Engineer: The target is a bacterial ATP-binding protein.

Its sequence is: MSVEVKIGIDNNPRELAVNATAAIDDVQAKVAAALDGTDAVLELVDEKGSQVLVPSSKIAYVEIGSAETRRVGFGA

The starting binder is: MKSKKQVIEEVMSMAKKAMLKNGGLSPAEIYLSIDGDPSPRTIIAKGKVSEKELENIRMMLKRKLIDEGLKYELEMRLLN

Folding the sequences together gives this model.
Amino acid sequence: MSVEVKIGIDNNPRELAVNATAAIDDVQAKVAAALDGTDAVLELVDEKGSQVLVPSSKIAYVEIGSAETRRVGFGA
Amino acid sequence: MKSKKQVIEEVMSMAKKAMLKNGGLSPAEIYLSIDGDPSPRTIIAKGKVSEKELENIRMMLKRKLIDEGLKYELEMRLLN
């Protein structure tokens, strides 16, 4: 089960792309906490088990997608 | 001529650009699901918007989706 996450970084033309191994609800909660000021760092674990850490202050936006394609039988 | 995927990407790009503001009230969240596309999209942006600005963005995105003839769910809200 993985969720495609695209992270826009301030002053960086590249989007950071992560296929995160987490439930989409968990990813959404982590991203919201990072961007509303609750968490100082956004942490995701990718499909390889590698930790991806992005300082919340450097994040411009996060796009979360593709979770339903990977979660057969878990639409609601 | 345009695929559903192209339209979704255009709408997401419009939303990303519109939501990149500083000094506003709250970060914002946009959720978009297109009928017939299995991949709903959520954008959470650091740019802070007012509720008035969020409503303007909603109207802009709805107009684009309607013009492209798509059935969709679009939800937008301010985060605390």
């Amino acid at each position: 089960m993985s969720v495609e996450v695209k992270i826009g970084i301030d002053n960086n033309p590249r989007e950071l792309a992560v296929n995160a191994t987490a439930a989409i609800d968990d990813v959404q909660a982590k991203v919201a906490a990072a961007l509303d000021g609750t968490d100082a760092v956004l942490e995701l674990v990718d499909e390889k088990g590698s930790q991806v850490l992005v300082p919340s202050s450097k994040i411009a936006y996060v796009e979360i997608g593709s979770a339903e394609t990977r979660r057969v039988g878990f639409g609601a | 001529m345009k695929s559903k995927k192209q339209v979704i990407e255009e709408v997401m790009s419009m939303a990303k650009k519109a939501m990149l503001k500083n000094g506003g009230l709250s970060p914002a969240e946009i959720y978009l699901s297109i009928d017939g596309d299995p991949s709903p999209r959520t954008i959470i942006a650091k740019g802070k918007v007012s509720e008035k600005e969020l409503e303007n963005i909603r109207m802009m995105l709805k107009r684009k989706l309607i013009d492209e003839g798509l059935k969709y769910e679009l939800e937008m809200r301010l985060l605390n």

Analyst: Every structure and outcome here is a computed prediction, not a laboratory measurement.

Engineer: The first design changes the binder with Lys16→Ala and Ala45→Glu. What happens?

Analyst: Lys16, in the binder's first helix, forms salt bridges with target Glu15 and Glu63 and rests against Tyr61. Ala45, on the binder's second strand, just grazes target Leu35, Ala60 and Tyr61. The design is predicted to bind worse and has no reliable placement on the target. Removing the positive charge or adding a negative one could be responsible.

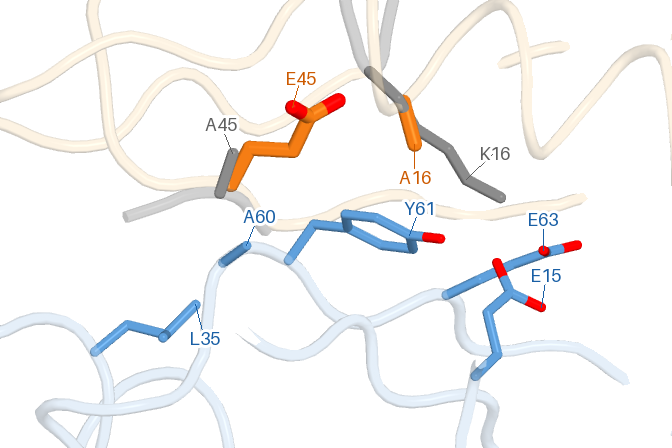
Lys16→Ala and Ala45→Glu near target Glu15, Tyr61 and Glu63, with old side chains gray, new ones orange and target residues blue. The close-ups each come from a single predicted structure, whose polar contacts are dashed; some don't hold up in repeat predictions, and the text doesn't count them.

Engineer: What about Lys16→Arg with Ala45→Met?

Analyst: These replace the same salt-bridging lysine and lightly touching alanine. Computed binding goes down, and the binding position is again uncertain. Arginine keeps the charge, so its shape or the added bulk at binder position 45 may be the problem. The starting binder remains the incumbent.

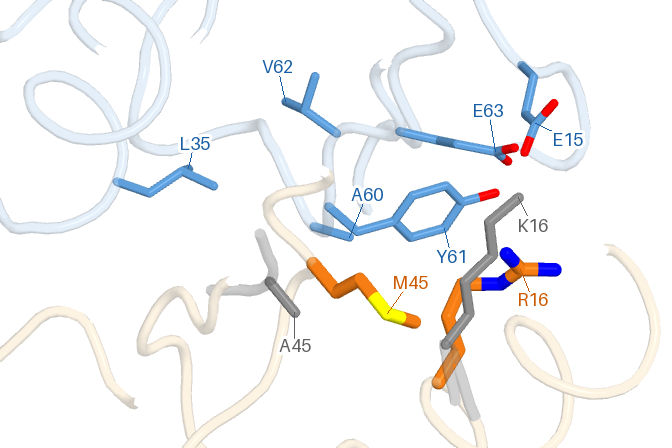
Lys16→Arg and Ala45→Met, overlaid on the earlier pose, near target Glu15, Leu35, Tyr61 and Glu63.

Engineer: And Pro27→Leu alone?

Analyst: Pro27, on the binder's first strand, only brushes target Leu35 and Asp36. This design is predicted to bind far better and becomes the incumbent. Leu27 has no lasting target contact, so the benefit is probably indirect. Proline restricts the backbone and lacks an amide hydrogen, and replacing it may let the strand form more regularly.

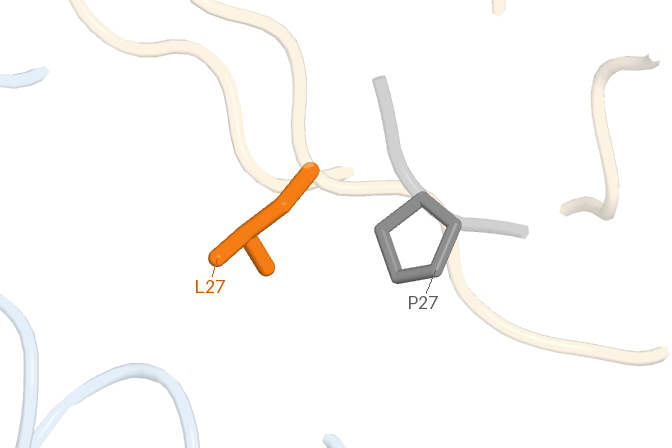
Pro27→Leu, with the old binder overlaid on the new pose and no target residue near enough to draw.

Engineer: With Leu27 in place, how do Leu20→Met and Ile44→Val fare?

Analyst: Leu20, in a binder loop, lies against target Tyr61. Ile44, on the second strand, touches target Val31 and Leu35 and pairs backbone to backbone with Val62. The design is a far poorer predicted binder. Yet Val44 keeps those contacts, and Met20 touches target Ala60 as well as Tyr61. The smaller valine may fill its space less snugly, but the flexible methionine could also be at fault.

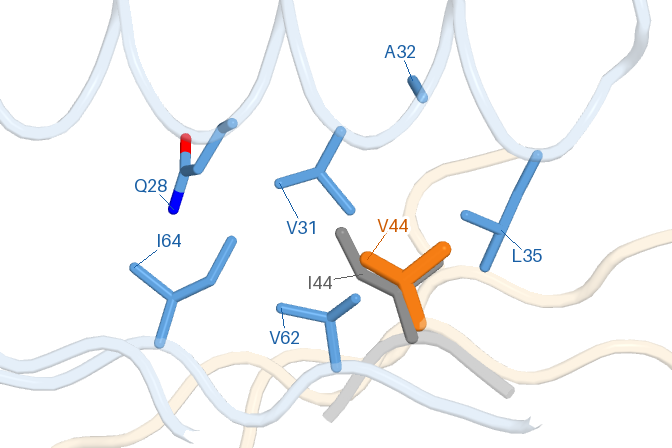
Ile44→Val among target Val31, Leu35 and Val62.

Engineer: What do Asp37→Tyr and Pro38→Gln do?

Analyst: Both original residues sit in a binder loop with no consistent target contact. The pair is expected to hurt. Gln38 reaches target Val72, while binder Lys46 loses its hydrogen bond to the backbone of target Ser56. A reshaped loop may shift how the binder sits.

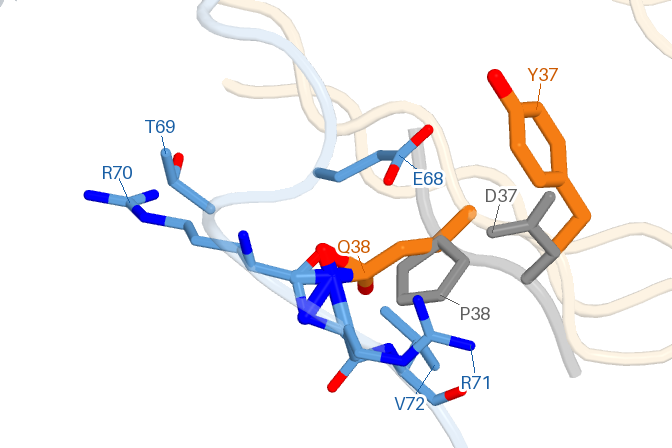
Asp37→Tyr and Pro38→Gln beside the target stretch from Glu68 to Val72.

Engineer: How about Glu9→Ile?

Analyst: Glu9 is in the binder's first helix and has no regular partner on the target. Computed binding goes down sharply. Ile9 has no partner either, so the contacts don't explain the loss.

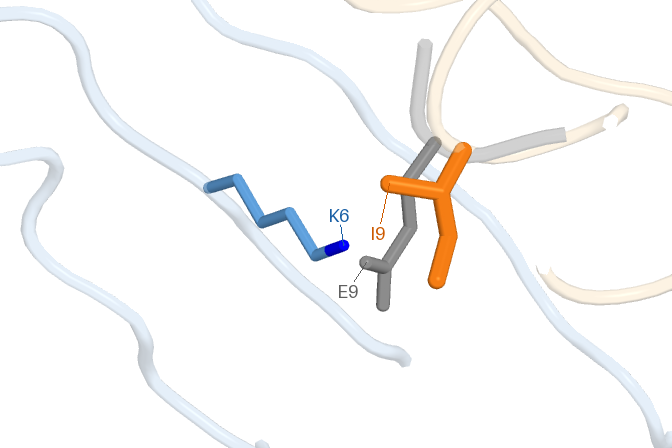
Glu9→Ile, shown with target Lys6.

Engineer: Suppose the changes are Ile44→Met and Glu75→Asp.

Analyst: Ile44 sits against target Val31 and Leu35, while Glu75, on the binder's third strand, makes no sustained contact. This is predicted to be harmful. Met44 keeps its backbone bond and touches target Gln28, Val31 and Ala32, but leaves Leu35. Binder Lys16 also loses its packing against target Glu63. An unbranched side chain may suit this hydrophobic patch less well, though Asp75 could contribute.

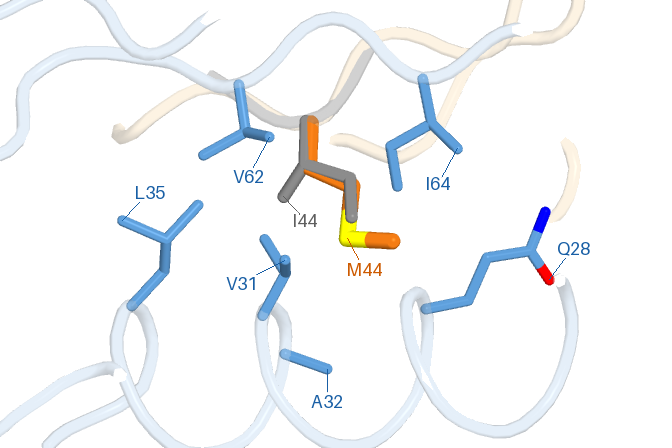
Ile44→Met near target Gln28, Val31, Ala32 and Leu35.

Engineer: What comes of Met12→Ala with Lys46→Gln?

Analyst: Met12, in the first helix, leans on target Glu63. Lys46, on the second strand, lies against target Leu35, hydrogen-bonds to the backbone of Ser56 and Ile59, and pairs its own backbone with Ala60. The design is predicted to bind far worse, with no dependable bound arrangement. Lysine's charged tip suits backbone carbonyls, so the shorter, neutral glutamine is a plausible cause, as is the trimming of Met12.

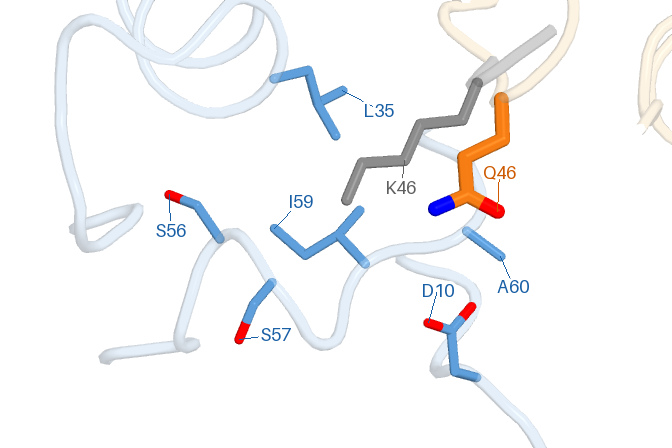
Lys46→Gln near target Leu35, Ser56, Ile59 and Ala60.

Engineer: And Lys5→Glu with Leu27→Ile?

Analyst: Neither Lys5, in the binder's first helix, nor Leu27 holds a target contact. The design is a better predicted binder and becomes the incumbent. The new residues make no lasting contacts either. Isoleucine favors strands, and glutamate suits the beginning of a helix, so either might steady the binder's fold.

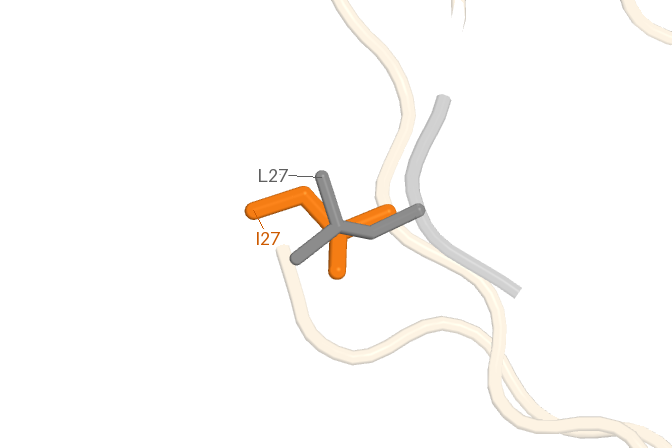
Leu27→Ile, with no target residue close enough to show.

Engineer: Building on Glu5 and Ile27, what about Leu20→Ile and Thr42→Tyr?

Analyst: Leu20 now touches target Ala60 and Tyr61. Thr42, on the second strand, touches and hydrogen-bonds to target Gln28, and shares a backbone bond with Ile64. Computed binding goes down a long way. Ile20 loses target Ala60, and Tyr42 trades target Gln28 for Ile24 while keeping the backbone bond. Poorer loop packing, the bulky ring or both may account for it.

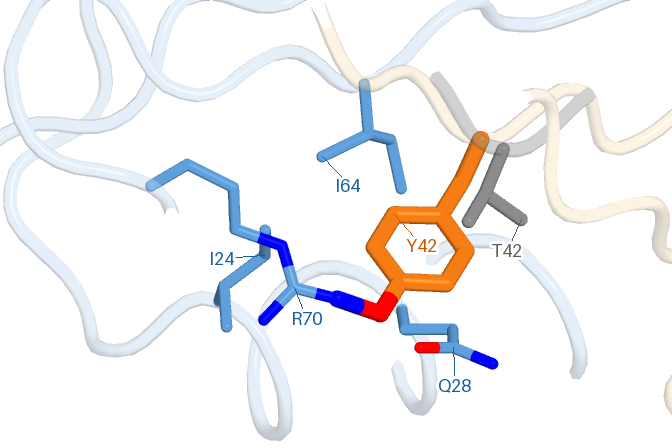
Thr42→Tyr near target Ile24, Gln28 and Ile64.

Engineer: What does Thr42→Ile do by itself?

Analyst: It replaces that same threonine, whose hydrogen bonds go to target Gln28 and Ile64. The change is predicted to be harmless but brings no clear gain, so the incumbent stays. Ile42 still touches Gln28 and keeps the backbone pairing. The hydrogen bond to Gln28 disappears, which suggests it is dispensable.

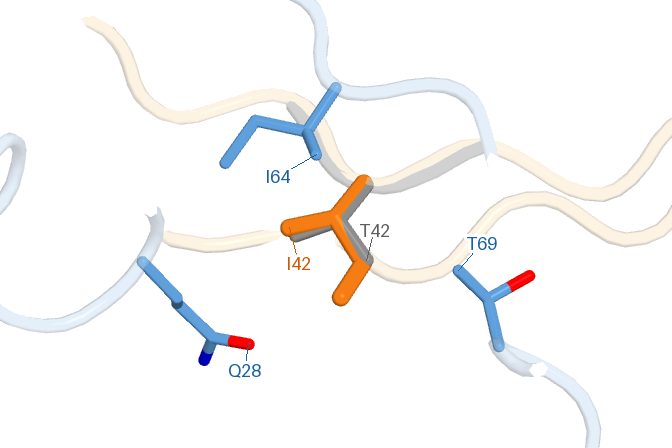
Thr42→Ile near target Gln28, Ile64 and Thr69.

Engineer: And Thr42→Leu together with Lys46→Phe?

Analyst: Thr42 meets target Gln28 and Ile64. Lys46 lies along target Leu35 and Ile59, with hydrogen bonds to the backbone of Ser56, Ile59 and Ala60. This is a far poorer predicted binder, and its placement is unresolved. Phenylalanine cannot supply lysine's side-chain hydrogen bonds. Since position 42 tolerates isoleucine, Phe46 is the likelier cause, though leucine is not cleared.

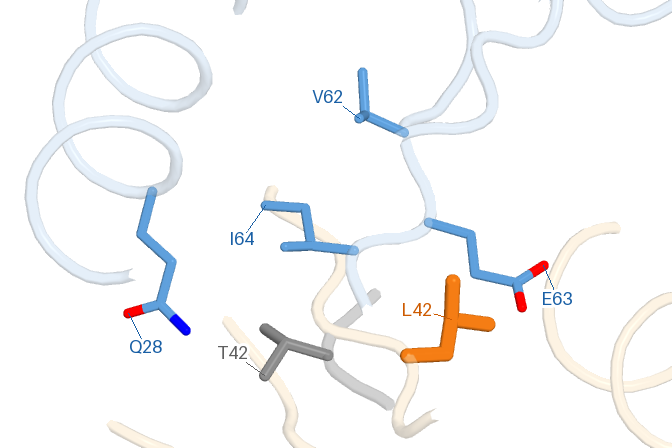
Thr42→Leu, overlaid on the earlier pose, near target Gln28, Val62 and Ile64.

Engineer: How do Ile43→Thr and Lys46→Gly turn out?

Analyst: Ile43, also on the second strand, only skims target Val62, while Lys46 holds the target backbone at Ser56, Ile59 and Ala60. The pair is expected to hurt badly, and no clear binding position emerges. Glycine removes the side chain and may loosen the strand. Every design replacing Lys46 points the same way, although each carries another change.

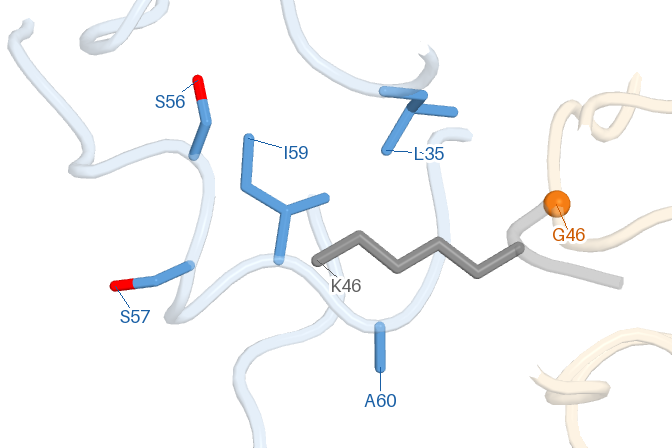
Lys46→Gly near target Leu35, Ser56, Ile59 and Ala60.

Engineer: What about Lys16→Phe with Leu25→Ser?

Analyst: Lys16 bridges to target Glu15 and Glu63 beside Tyr61. Leu25, on the binder's first strand, rests on target Leu35 and Asp36. The design is predicted to bind far worse and cannot be placed with confidence. Phenylalanine cannot form salt bridges and serine offers little hydrophobic surface, so either may undermine the interface.

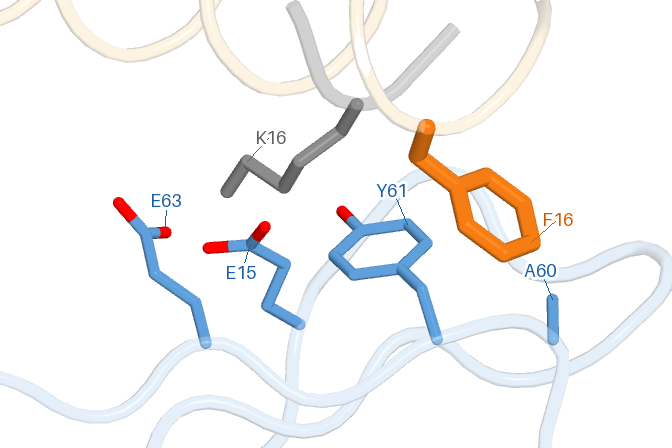
Lys16→Phe near target Glu15, Tyr61 and Glu63.

Engineer: And Leu25→Lys with Tyr31→Phe?

Analyst: Leu25 touches target Leu35 and Asp36, and Tyr31, further along the same binder strand, touches target Phe74. Computed binding goes down. Neither replacement keeps a stable contact. Binder Ile27, Ile43 and Ala45 gain contacts, but Leu20 loses target Ala60, and binder Arg41 loses its packing against target Glu63 and Gly65. The binder seems to settle into a less favorable position.

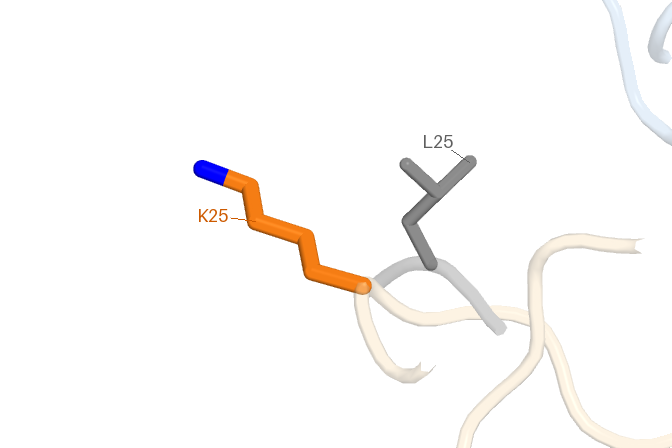
Leu25→Lys, with the old binder overlaid on the new pose and no target residue within drawing range.

Engineer: What happens with Val11→Thr and Glu29→Tyr?

Analyst: Val11, in the binder's first helix, has no persistent contact, and Glu29, on its first strand, just grazes target Phe74. The pair is predicted to be helpful, and this design becomes the incumbent. Neither new residue engages the target consistently. Binder Tyr31 even loses target Phe74, and Thr42 loses its hydrogen bond to target Gln28. The contacts don't explain the gain, which may arise within the binder's fold.

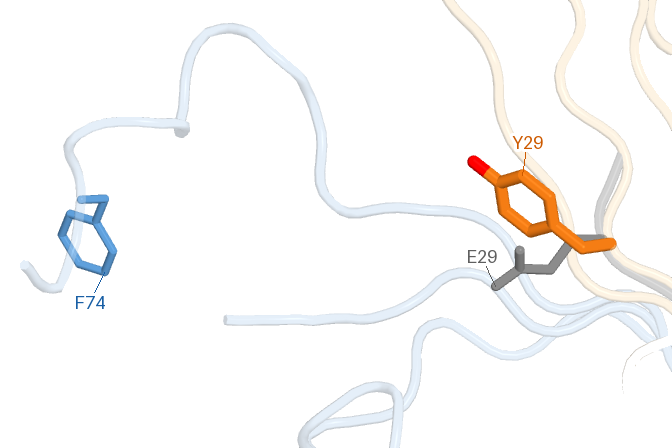
Glu29→Tyr, shown with target Phe74.

Engineer: Carrying Thr11 and Tyr29 forward, what does Thr42→Asp do?

Analyst: Thr42 now has just its backbone bond with target Ile64. The change is predicted to be very harmful. Asp42 keeps that bond, and binder Tyr31 and Glu75 gain contact with target Phe74, so lost contacts are not the explanation. Threonine and isoleucine both branch near the backbone and favor strands. Aspartate is a poor strand former, and its charge may also be costly here.

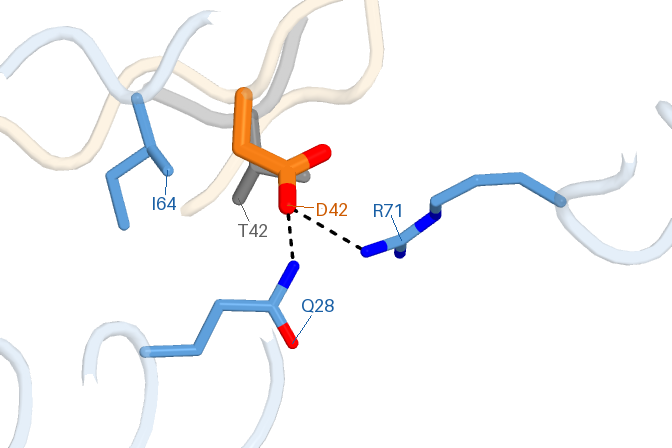
Thr42→Asp near target Gln28, Ile64 and Arg71.

Engineer: How about Ile44→Phe?

Analyst: Ile44 nestles against target Gln28, Val31 and Leu35, with its backbone bonded to Val62. The design is a far poorer predicted binder. Phe44 trades target Gln28 for Ile64 and keeps the rest. Binder Ile27 gains target Leu35 and Asp36, but binder Leu20, Leu25 and Arg41 each lose some packing. The ring is probably too large to fit without displacing other parts of the interface.

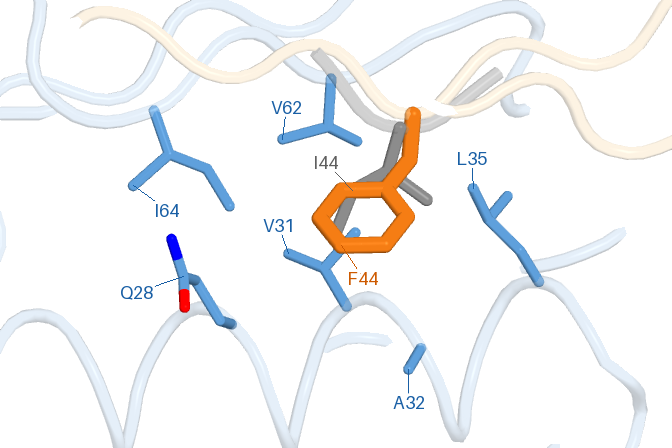
Ile44→Phe among target Gln28, Val31, Leu35 and Ile64.

Engineer: And Leu20→His?

Analyst: Leu20 covers target Ala60 and Tyr61. The design is predicted to bind worse. His20 only brushes target Asp10 and Ala60. Binder Ile27 gains contacts, but Leu25, Arg41 and Lys46 lose some, and binder Glu9 ends up near the like-charged target Glu63. A polar ring probably suits this nonpolar spot less well than leucine.

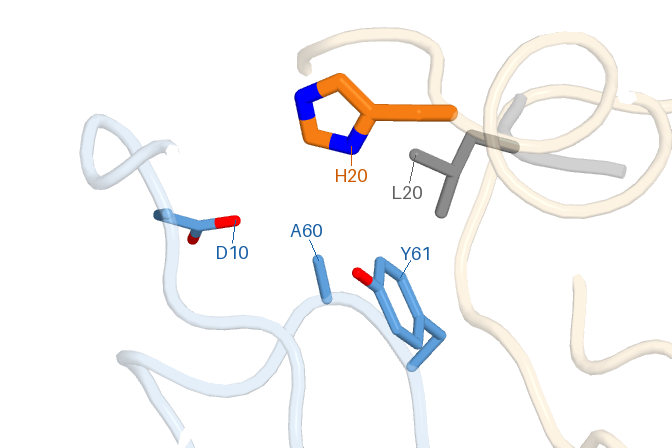
Leu20→His near target Asp10, Ala60 and Tyr61.

Engineer: Which design is best overall?

Analyst: The incumbent, carrying Lys5→Glu, Val11→Thr, Pro27→Ile and Glu29→Tyr. It is predicted to bind far better than the start, and its interface is modelled with confidence.

Its sequence is: MKSKEQVIEETMSMAKKAMLKNGGLSIAYIYLSIDGDPSPRTIIAKGKVSEKELENIRMMLKRKLIDEGLKYELEMRLLN

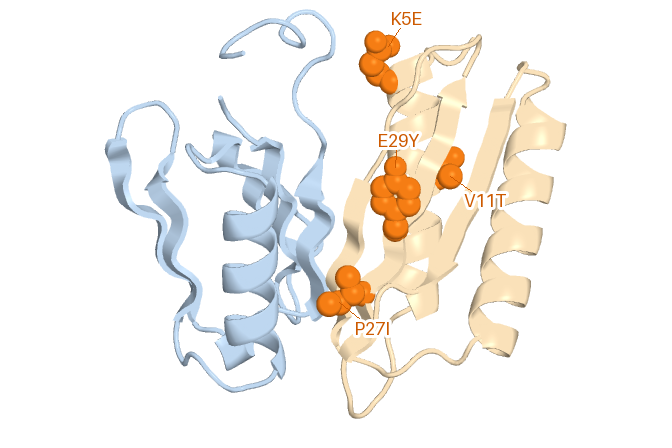
The whole final complex, with the target pale blue, the binder pale orange and the side chains that differ from the start as orange spheres.

Engineer: So what does this target want from a binder?

Analyst: The predictions favor a strand that pairs with the target's own, joining the backbones of binder positions 42, 44 and 46 to target Ile64, Val62 and Ala60. Position 42 takes threonine or isoleucine. Position 44 does best with isoleucine against target Val31 and Leu35, and position 46 with lysine reaching the backbone of target Ser56 and Ile59.

Around that strand, the best design sets positive charges against the target's glutamates: Lys16 with Glu15 and Glu63, and Arg41 with Glu63, which binder Met12 also touches. Binder Leu20 covers target Ala60 and Tyr61, and Leu25 covers target Leu35 and Asp36. The case for Lys16, Leu25 and Lys46 rests on their contacts and on paired changes, so it is less direct.

The predictions argue against proline at binder position 27, aspartate at 42, phenylalanine at 44, histidine at 20 and, for unclear reasons, isoleucine at 9. All the computed gains come from residues with little or no target contact, which favors keeping the contacting side chains and refining the fold that presents them.